Client: The target is a helix-turn-helix transcriptional regulator from an unclassified Chamaesiphon, possibly just one domain of it.

Target sequence: MNELIRRRGFRLSAVASAIDVDRQTISRWTDNAPIGKLIKLSRFTGIPILEVISCFDTEDESASTTAEIQSRGNS

Starting nanobody: EVQLQASGGGLVQAGGSLRLSCAASGRFSAILRAAWFRQAPGKEREFVTAIRWITGSTSYTDSVKGRFTISRDNAKNTVYLEMNSLKPEDTAVYYCATIALKISFSDGILVKDLYWGQGTQVTVSS

The predicted pose of the binder on its target:
């Protein structure tokens, strides 16, 4: 999320203020986030909502992700 | 919840081909990643291949590179595994899995979680 915001020319503090959250709150959106805040982020930045939610597909951790999936697969 | 239905398994001779399908249904907002795993009797479940849904980027375990191809059909929410040049060592129960996003209705939270399908048996005879 932070890298996407920065790459699109926004400061994280400006986005955090615009959507009424702490800057650190945006950095914690890895496994869940309020959908209303994500929509506000999309509207403020002009970043398409699909691109915003793509940040939840964490970058290339294929070996680590594979191990995590295997360790969780007992359900 | 996300429900995954895997199909397309069966018995095939060595050198043969099979195509597995895994259809996702139920309540979800987006699929982020889909994968195939396999488990032979008495062995641990092992990673086979994965695809990033949005980008189409793929990864494969070394033993299947050049023989297996993962793909997806976004319109059908379905992931496929094309299996060519099959070997007896490929005999296993094949499982599909997804990392998907859903909205919790009680609090409007978008949640990322892992979902597993039931397995489909692939048997490769020599």
């Amino acid at each position: 999320m932070n890298e996407l915001i920065r790459r699109r020319g926004f400061r994280l503090s400006a986005v955090a203020s615009a959507i009424d959250v702490d800057r650190q709150t945006i950095s914690r959106w890895t496994d869940n986030a309020p959908i209303g805040k994500l929509i506000k982020l999309s509207r403020f930045t002009g970043i398409p909502i699909l691109e915003v939610i793509s940040c939840f597909d964490t970058e290339d951790e294929s070996a680590s992700t594979t191990a995590e999936i295997q360790s969780r697969g007992n359900s | 919840e996300v429900q995954l239905q895997a199909s397309g398994g069966g018995l095939v001779q060595a050198g043969g081909s099979l195509r597995l399908s895994c259809a996702a249904s139920g309540r979800f907002s987006a699929i982020l990643r889909a994968a195939w795993f396999r488990q032979a009797p008495g062995k641990e479940r092992e990673f086979v291949t994965a695809i990033r849904w949005i980008t189409g980027s793929t990864s494969y375990t070394d033993s299947v590179k050049g023989r297996f191809t993962i793909s997806r059909d976004n319109a059908k929410n379905t992931v496929y595994l094309e299996m060519n040049s099959l070997k007896p060592e490929d005999t296993a129960v094949y499982y599909c899995a997804t990392i998907a996003l859903k909205i919790s209705f009680s609090d409007g939270i978008l949640v990322k979680d892992l979902y597993w399908g039931q397995g489909t048996q692939v048997t490769v005879s020599s």

Consultant: All the structures and binding outcomes here are computational predictions, and none has been measured.

Client: Numbering sequentially along each chain, the first step changes the nanobody's leucine 101 to aspartate. What happens?

Consultant: The prediction is a loss, so the starting design remains the reference. Leu101, in the CDR3 loop, rests against the target's Ile53 and Phe56. With aspartate, no reliable binding arrangement emerges, probably because a charge is costly to bury against those hydrophobic side chains.

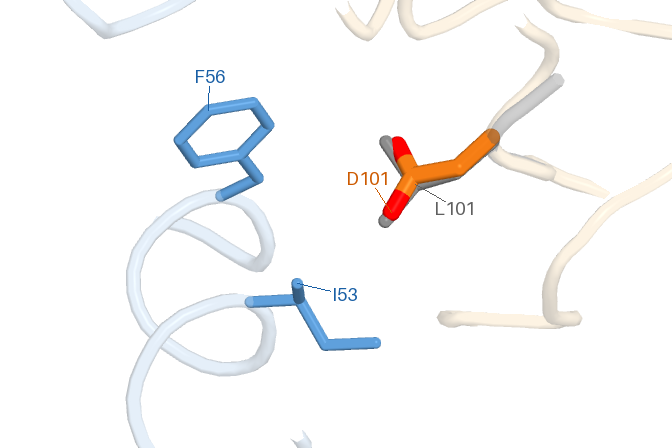
Leucine 101 to aspartate, overlaid on the earlier pose by target Ile53 and Phe56, with the old side chain gray, the new one orange and target residues blue. Each close-up shows one of several predicted models, with close polar atoms joined by dashes; a bond that most other predictions lack is treated as absent in the text.

Client: What about alanine 30 to proline with valine 111 to alanine?

Consultant: Predicted binding is essentially unchanged, and the reference stays. In CDR1, Ala30 only grazes the target's Ile53, and proline makes no lasting contact. In CDR3, Val111 brushes the target's Asp31 and Asn32, while alanine settles against Asn32. The nanobody's Arg33 and Arg52 also trade some contacts, with no net benefit.

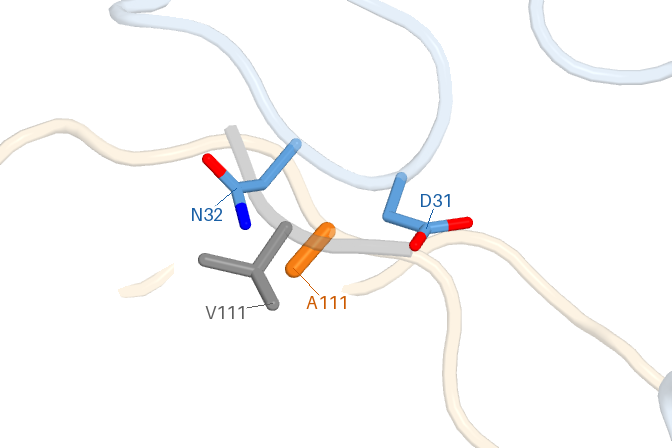
Valine 111 to alanine, near target Asp31 and Asn32.

Client: And leucine 110 to asparagine?

Consultant: That gives a predicted loss, with no dependable pose, and is dropped. Leu110 in CDR3 forms a backbone hydrogen bond with Ala33 in a target strand. Asparagine could make the same bond, so that contact doesn't explain the result. Leucine's nonpolar side chain may help seat the loop.

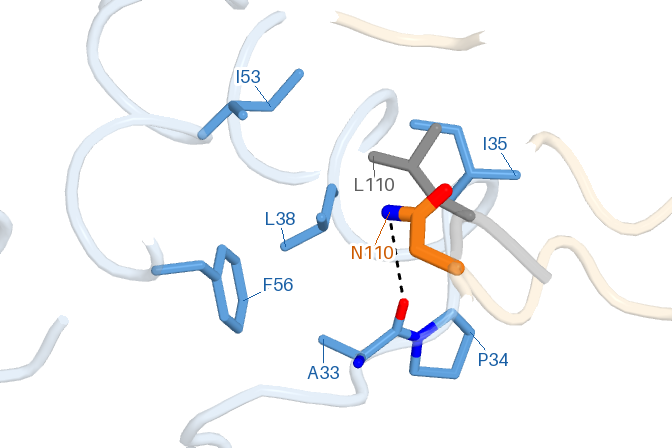
Leucine 110 to asparagine, with target Ala33, Pro34, Ile35, Leu38, Ile53 and Phe56.

Client: How does arginine 33 to tyrosine fare?

Consultant: A loss is predicted, so arginine stays. From CDR1, Arg33 forms a salt bridge with the target's Asp57 and a hydrogen bond to the backbone of Thr58. The tyrosine variant cannot be placed with confidence. A neutral, bulky ring may be a poor partner for this acidic loop.

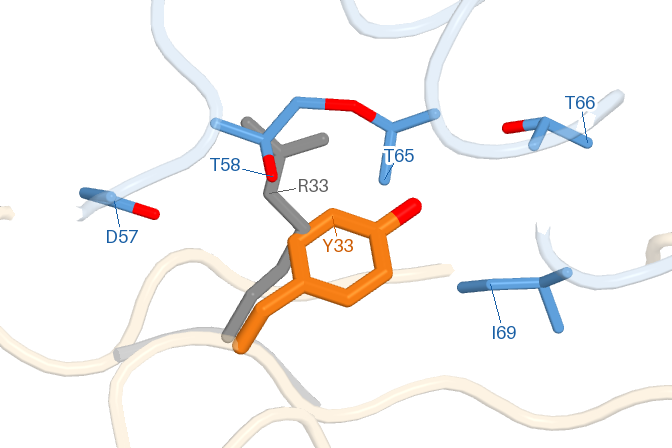
Arginine 33 to tyrosine, with target Asp57, Thr58, Thr65, Thr66 and Ile69.

Client: Suppose we combine isoleucine 54 to leucine, isoleucine 99 to aspartate, leucine 101 to tyrosine and lysine 112 to glutamine.

Consultant: Together they bring a predicted loss and no trustworthy pose, so none is kept. In the reference, Ile54 in CDR2 touches the target's Ser54, Ile99 in CDR3 skims Thr65, and Leu101 covers Ile53 and Phe56. Lys112, also in CDR3, pairs with the target's Asp31 and hydrogen-bonds to the backbones of Thr30 and Phe56. Removing its charge or crowding position 101 could hurt, but the effects can't be separated.

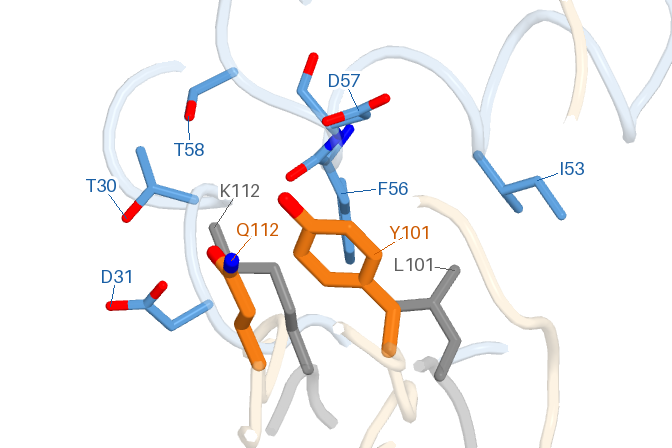
Lysine 112 to glutamine and leucine 101 to tyrosine, overlaid on the earlier pose near target Thr30, Asp31, Ile53 and Phe56.

Client: What comes of leucine 101 to methionine with valine 111 to threonine?

Consultant: The pair earns a predicted gain and becomes the reference. Methionine keeps leucine's contacts with the target's Ile53 and Phe56, and its flexibility may improve the fit. Threonine sits against the target's Asn32, which valine only brushed. Elsewhere, the nanobody's Leu110 reaches Ile53 and its Arg33 engages Thr65. Neither substitution can take the credit alone.

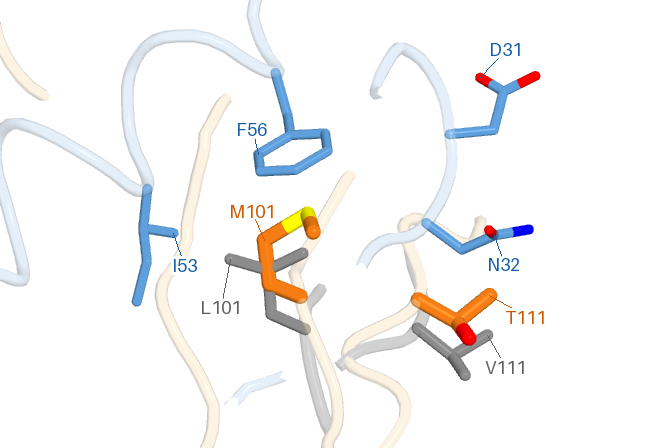
Leucine 101 to methionine and valine 111 to threonine, with target Asp31, Asn32, Ile53 and Phe56.

Client: How about isoleucine 54 to tyrosine with isoleucine 103 to leucine?

Consultant: This step is a predicted gain, and both carry forward. Ile54 reached only the target's Ser54, whereas tyrosine also lies along Leu50 and Glu51 and hydrogen-bonds to Glu51. A ring with a polar tip seems suited to that mixed helical surface. In CDR3, Leu103 meets the target's Ile35, where isoleucine had no stable contact. The gain comes despite the nanobody losing Arg33's contacts with Thr65 and Asp113's salt bridge to Arg72.

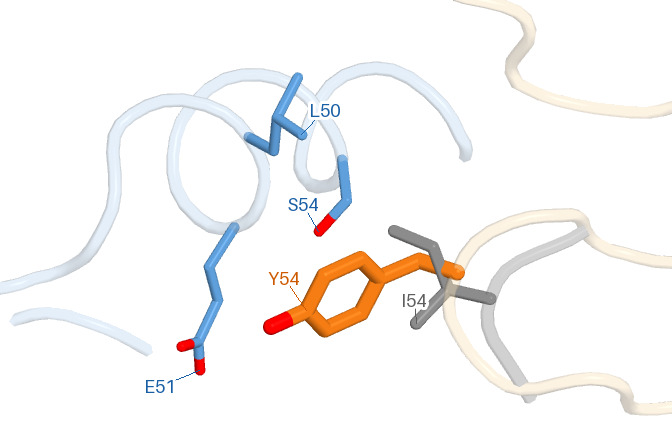
Isoleucine 54 to tyrosine, beside target Leu50, Glu51 and Ser54.

Client: And alanine 30 to valine by itself?

Consultant: The models show a gain, making this the new reference. Alanine hardly reached the target's Ile53, but valine nestles against both Ile53 and Leu50. The extra methyl groups probably fill a hydrophobic gap that neither alanine nor proline occupied.

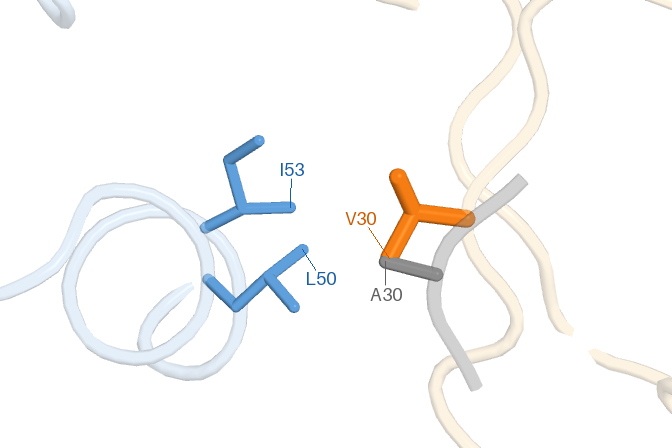
Alanine 30 to valine, beside target Leu50 and Ile53.

Client: What happens with arginine 33 to phenylalanine, arginine 52 to alanine, serine 57 to glycine and leucine 114 to isoleucine?

Consultant: The predicted loss is large, and the reference holds. Arg33 and CDR2's Arg52 both formed salt bridges with the target's Asp57. Phenylalanine instead lies against Thr65 and Ile69, and alanine touches Glu61. The nanobody's position 57 makes no persistent contact either way, while Ile114 in CDR3 adds Glu68 and Ile69 to leucine's contact with Arg72. Leaving Asp57 without these partners is a likely cost, though this step doesn't isolate it.

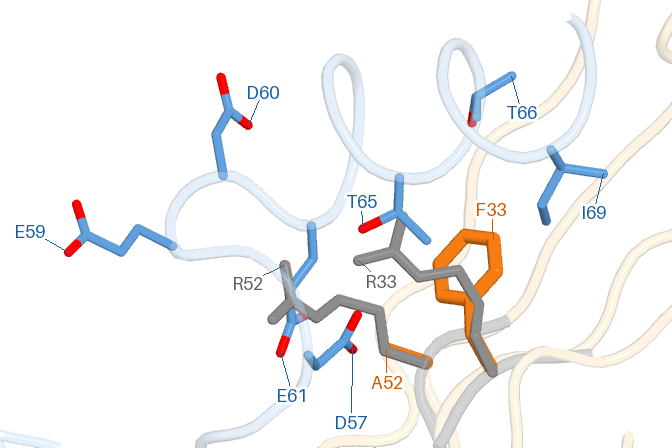
Arginine 33 to phenylalanine and arginine 52 to alanine, with target Asp57, Glu59, Glu61, Thr65 and Ile69.

Client: What does methionine 101 to tryptophan do?

Consultant: It causes a large predicted loss, so methionine stays. The fit against the target's Ile53 and Phe56 gives way to no credible pose. Hydrophobicity alone appears insufficient here: leucine and methionine fit, but a rigid double ring is probably too big.

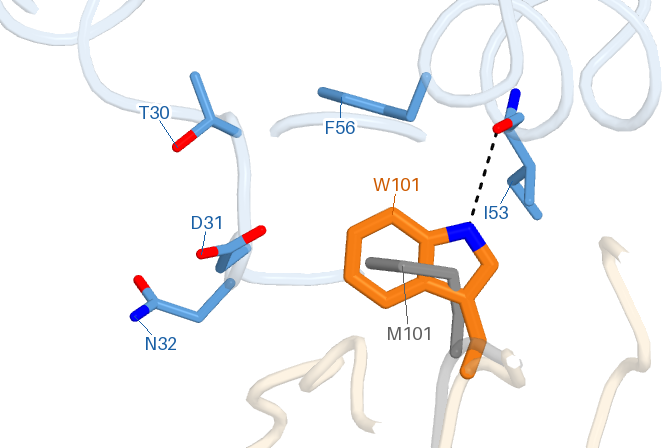
Methionine 101 to tryptophan, with target Thr30, Asp31, Asn32, Ile53 and Phe56.

Client: Take serine 29 to phenylalanine, glycine 108 to leucine, lysine 112 to arginine and aspartate 113 to asparagine. What follows?

Consultant: A predicted gain follows, and all four enter the reference. Leu108 in CDR3 keeps glycine's backbone bond with the target's Ile35. Arg112 retains lysine's hydrogen bonds to the backbones of Thr30, Asp31 and Phe56, but loses the Asp31 salt bridge and the packing against Phe56. Position 29 in CDR1 holds no lasting target contact before or after, and Asn113 gives up a faint one with Arg72. These contacts don't account for the improvement.

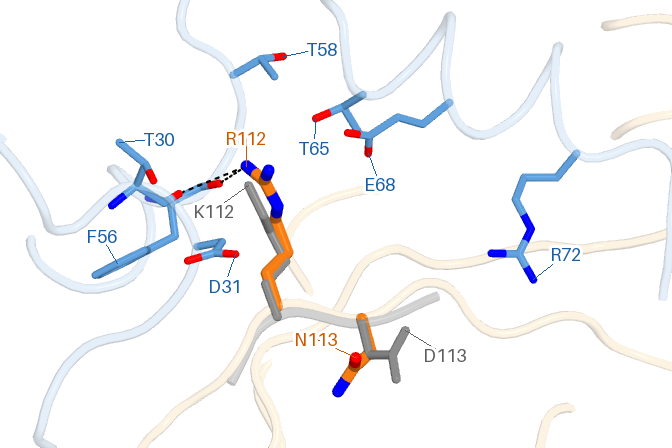
Lysine 112 to arginine and aspartate 113 to asparagine, with target Thr30, Asp31, Phe56 and Arg72.

Client: And arginine 33 to histidine with isoleucine 99 to lysine?

Consultant: The prediction is about level, so the reference is retained. Histidine replaces the salt bridge to the target's Asp57 with a hydrogen bond, while the nanobody's Arg52 remains in place. Lysine only skims Thr58, Ser64 and Thr65, where isoleucine rested on Thr65. This suggests a well-placed polar partner for Asp57 can serve at position 33, although the two substitutions might offset each other.

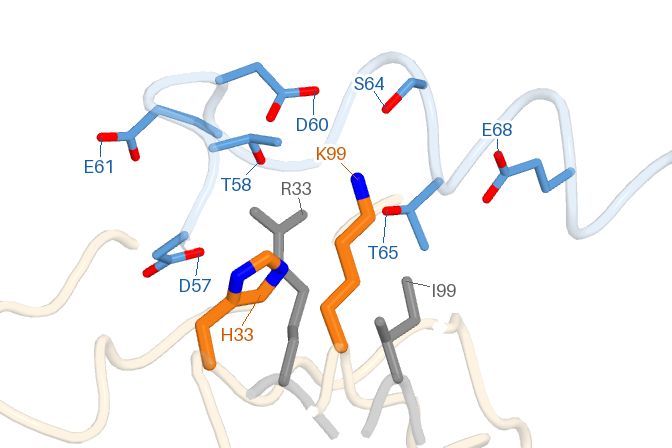
Arginine 33 to histidine and isoleucine 99 to lysine, with target Asp57, Thr58, Ser64 and Thr65.

Client: What about methionine 101 to leucine, leucine 108 to glycine, threonine 111 to valine and arginine 112 to lysine?

Consultant: Restoring those starting residues produces a predicted loss, and the reference stands. Positions 101 and 108 keep their contacts, and Lys112 even regains the salt bridge with the target's Asp31. However, Val111 sits more loosely by Asn32, and the nanobody's Val30 loses touch with Leu50. The newer residues seem to fit better as a group, and an extra salt bridge guarantees nothing.

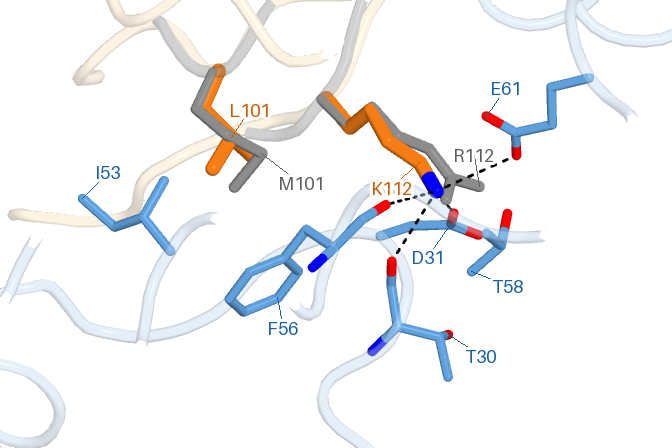
Arginine 112 to lysine and methionine 101 to leucine, with the old binder overlaid on the new pose near target Thr30, Asp31, Ile53 and Phe56.

Client: How do tyrosine 54 to glycine, serine 59 to arginine, isoleucine 99 to tyrosine and arginine 112 to asparagine turn out?

Consultant: They come out as a large predicted loss with no convincing pose, and are discarded. Glycine removes the ring that covered the target's Leu50, Glu51 and Ser54. Asparagine is probably too short for arginine's bonds to the Thr30 and Phe56 backbones. Ile99 had rested on Thr65, and Ser59 in CDR2 had no regular partner. Any of these could contribute.

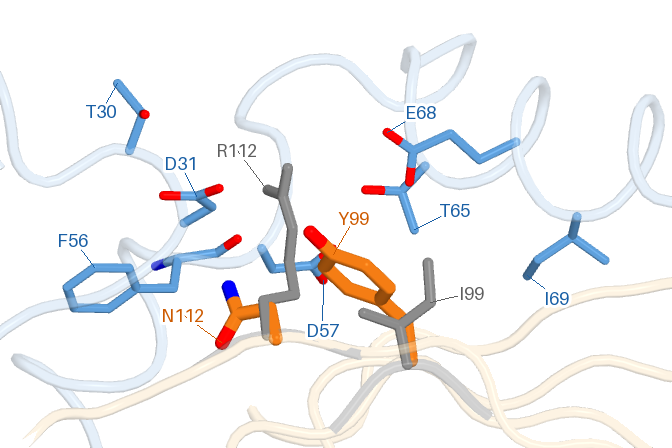
Arginine 112 to asparagine and isoleucine 99 to tyrosine, overlaid on the earlier pose near target Thr30, Asp31, Phe56 and Thr65.

Client: And valine 30 to leucine, arginine 33 to asparagine, serine 57 to proline and arginine 112 to leucine?

Consultant: Again the models give a large loss, leaving the reference as it is. Leu30 keeps the target's Ile53 but misses Leu50, and Asn33 scarcely reaches Asp57. Leu112 keeps the backbone bond with Asp31 and touches Phe56 and Arg72, but cannot hydrogen-bond through its side chain. Pro57, like serine, has no consistent contact, and Tyr54 loses its hold on the target's Glu51. The damage probably has several sources.

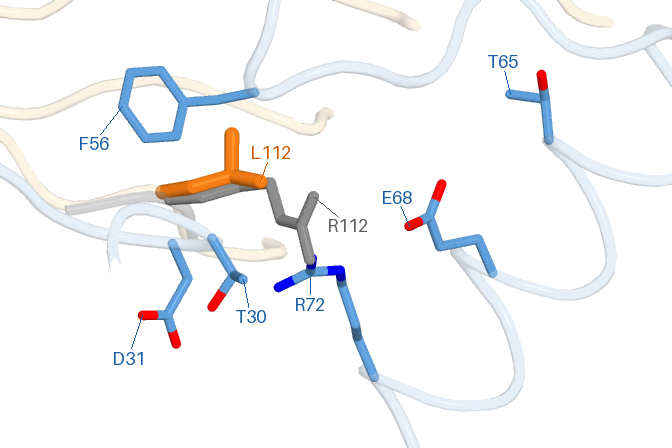
Arginine 112 to leucine, with target Thr30, Asp31, Phe56 and Arg72.

Client: What of tyrosine 54 to proline, serine 59 to proline, threonine 111 to isoleucine and leucine 114 to asparagine?

Consultant: That set is a large predicted loss and isn't kept. Pro54 abandons tyrosine's contacts with the target's Leu50, Glu51 and Ser54, and Ile111 only grazes Asp31 and Asn32. Pro59 picks up the target's Ser62, and Asn114 still touches Arg72. Losing the tyrosine is a plausible cause, though two prolines might also distort CDR2.

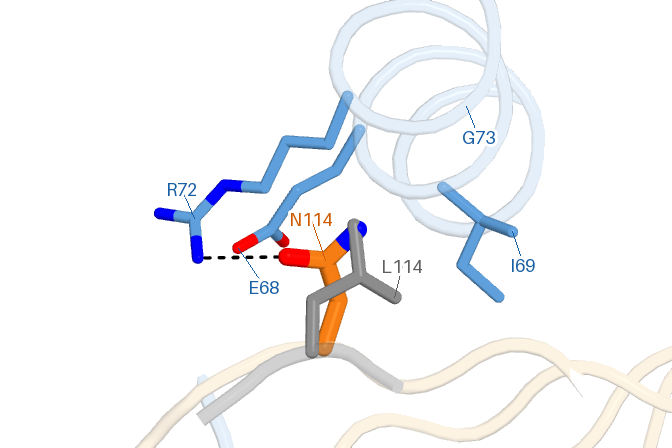
Leucine 114 to asparagine, with target Glu68, Ile69, Arg72 and Gly73.

Client: Which design is best overall?

Consultant: The reference from step eleven, which carries Phe29, Val30, Tyr54, Met101, Leu103, Leu108, Thr111, Arg112 and Asn113. It shows a large predicted gain over the start, with moderate confidence in the modelled interface.

Final sequence: EVQLQASGGGLVQAGGSLRLSCAASGRFFVILRAAWFRQAPGKEREFVTAIRWYTGSTSYTDSVKGRFTISRDNAKNTVYLEMNSLKPEDTAVYYCATIAMKLSFSDLILTRNLYWGQGTQVTVSS

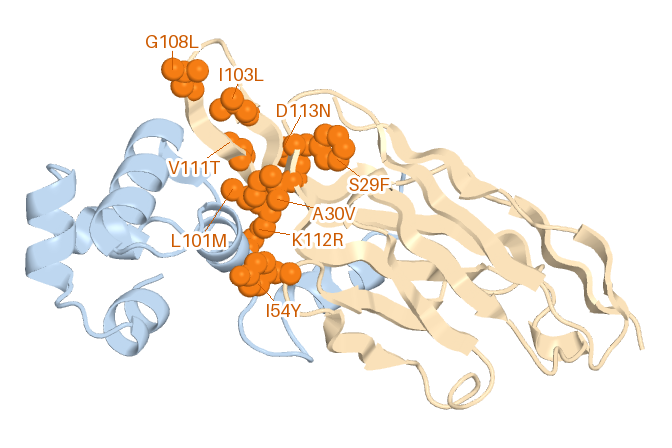
The whole final complex, with the target pale blue, the nanobody pale orange and side chains that differ from the start as orange spheres.

Client: So what does this target want from a binder?

Consultant: The predictions favor well-sized hydrophobic side chains over the target's Leu50, Ile53 and Phe56: valine at nanobody position 30, leucine at 32 and 110, and methionine at 101. Tyrosine at 54 extends that coverage and bonds to Glu51. The target's Asp57 appears to want polar partners, supplied by arginines at 33 and 52, with histidine tolerated at 33.

In CDR3, the models favor backbone bonds from positions 108 and 110 to the target's Ile35 and Ala33, flanked by Leu103 and Thr111. Position 112 seems to need a long, basic side chain that reaches the target backbone at Thr30 and Phe56. Framework residues Phe37, Phe47 and Trp116 cover the target helix around Thr66 and Ile69.

The predictions argue against aspartate or tryptophan at 101, asparagine at 110 and tyrosine at 33. Less certainly, since the substitutions come in groups, they also disfavor removing both arginines from Asp57, losing the ring at 54, or putting a neutral side chain at 112.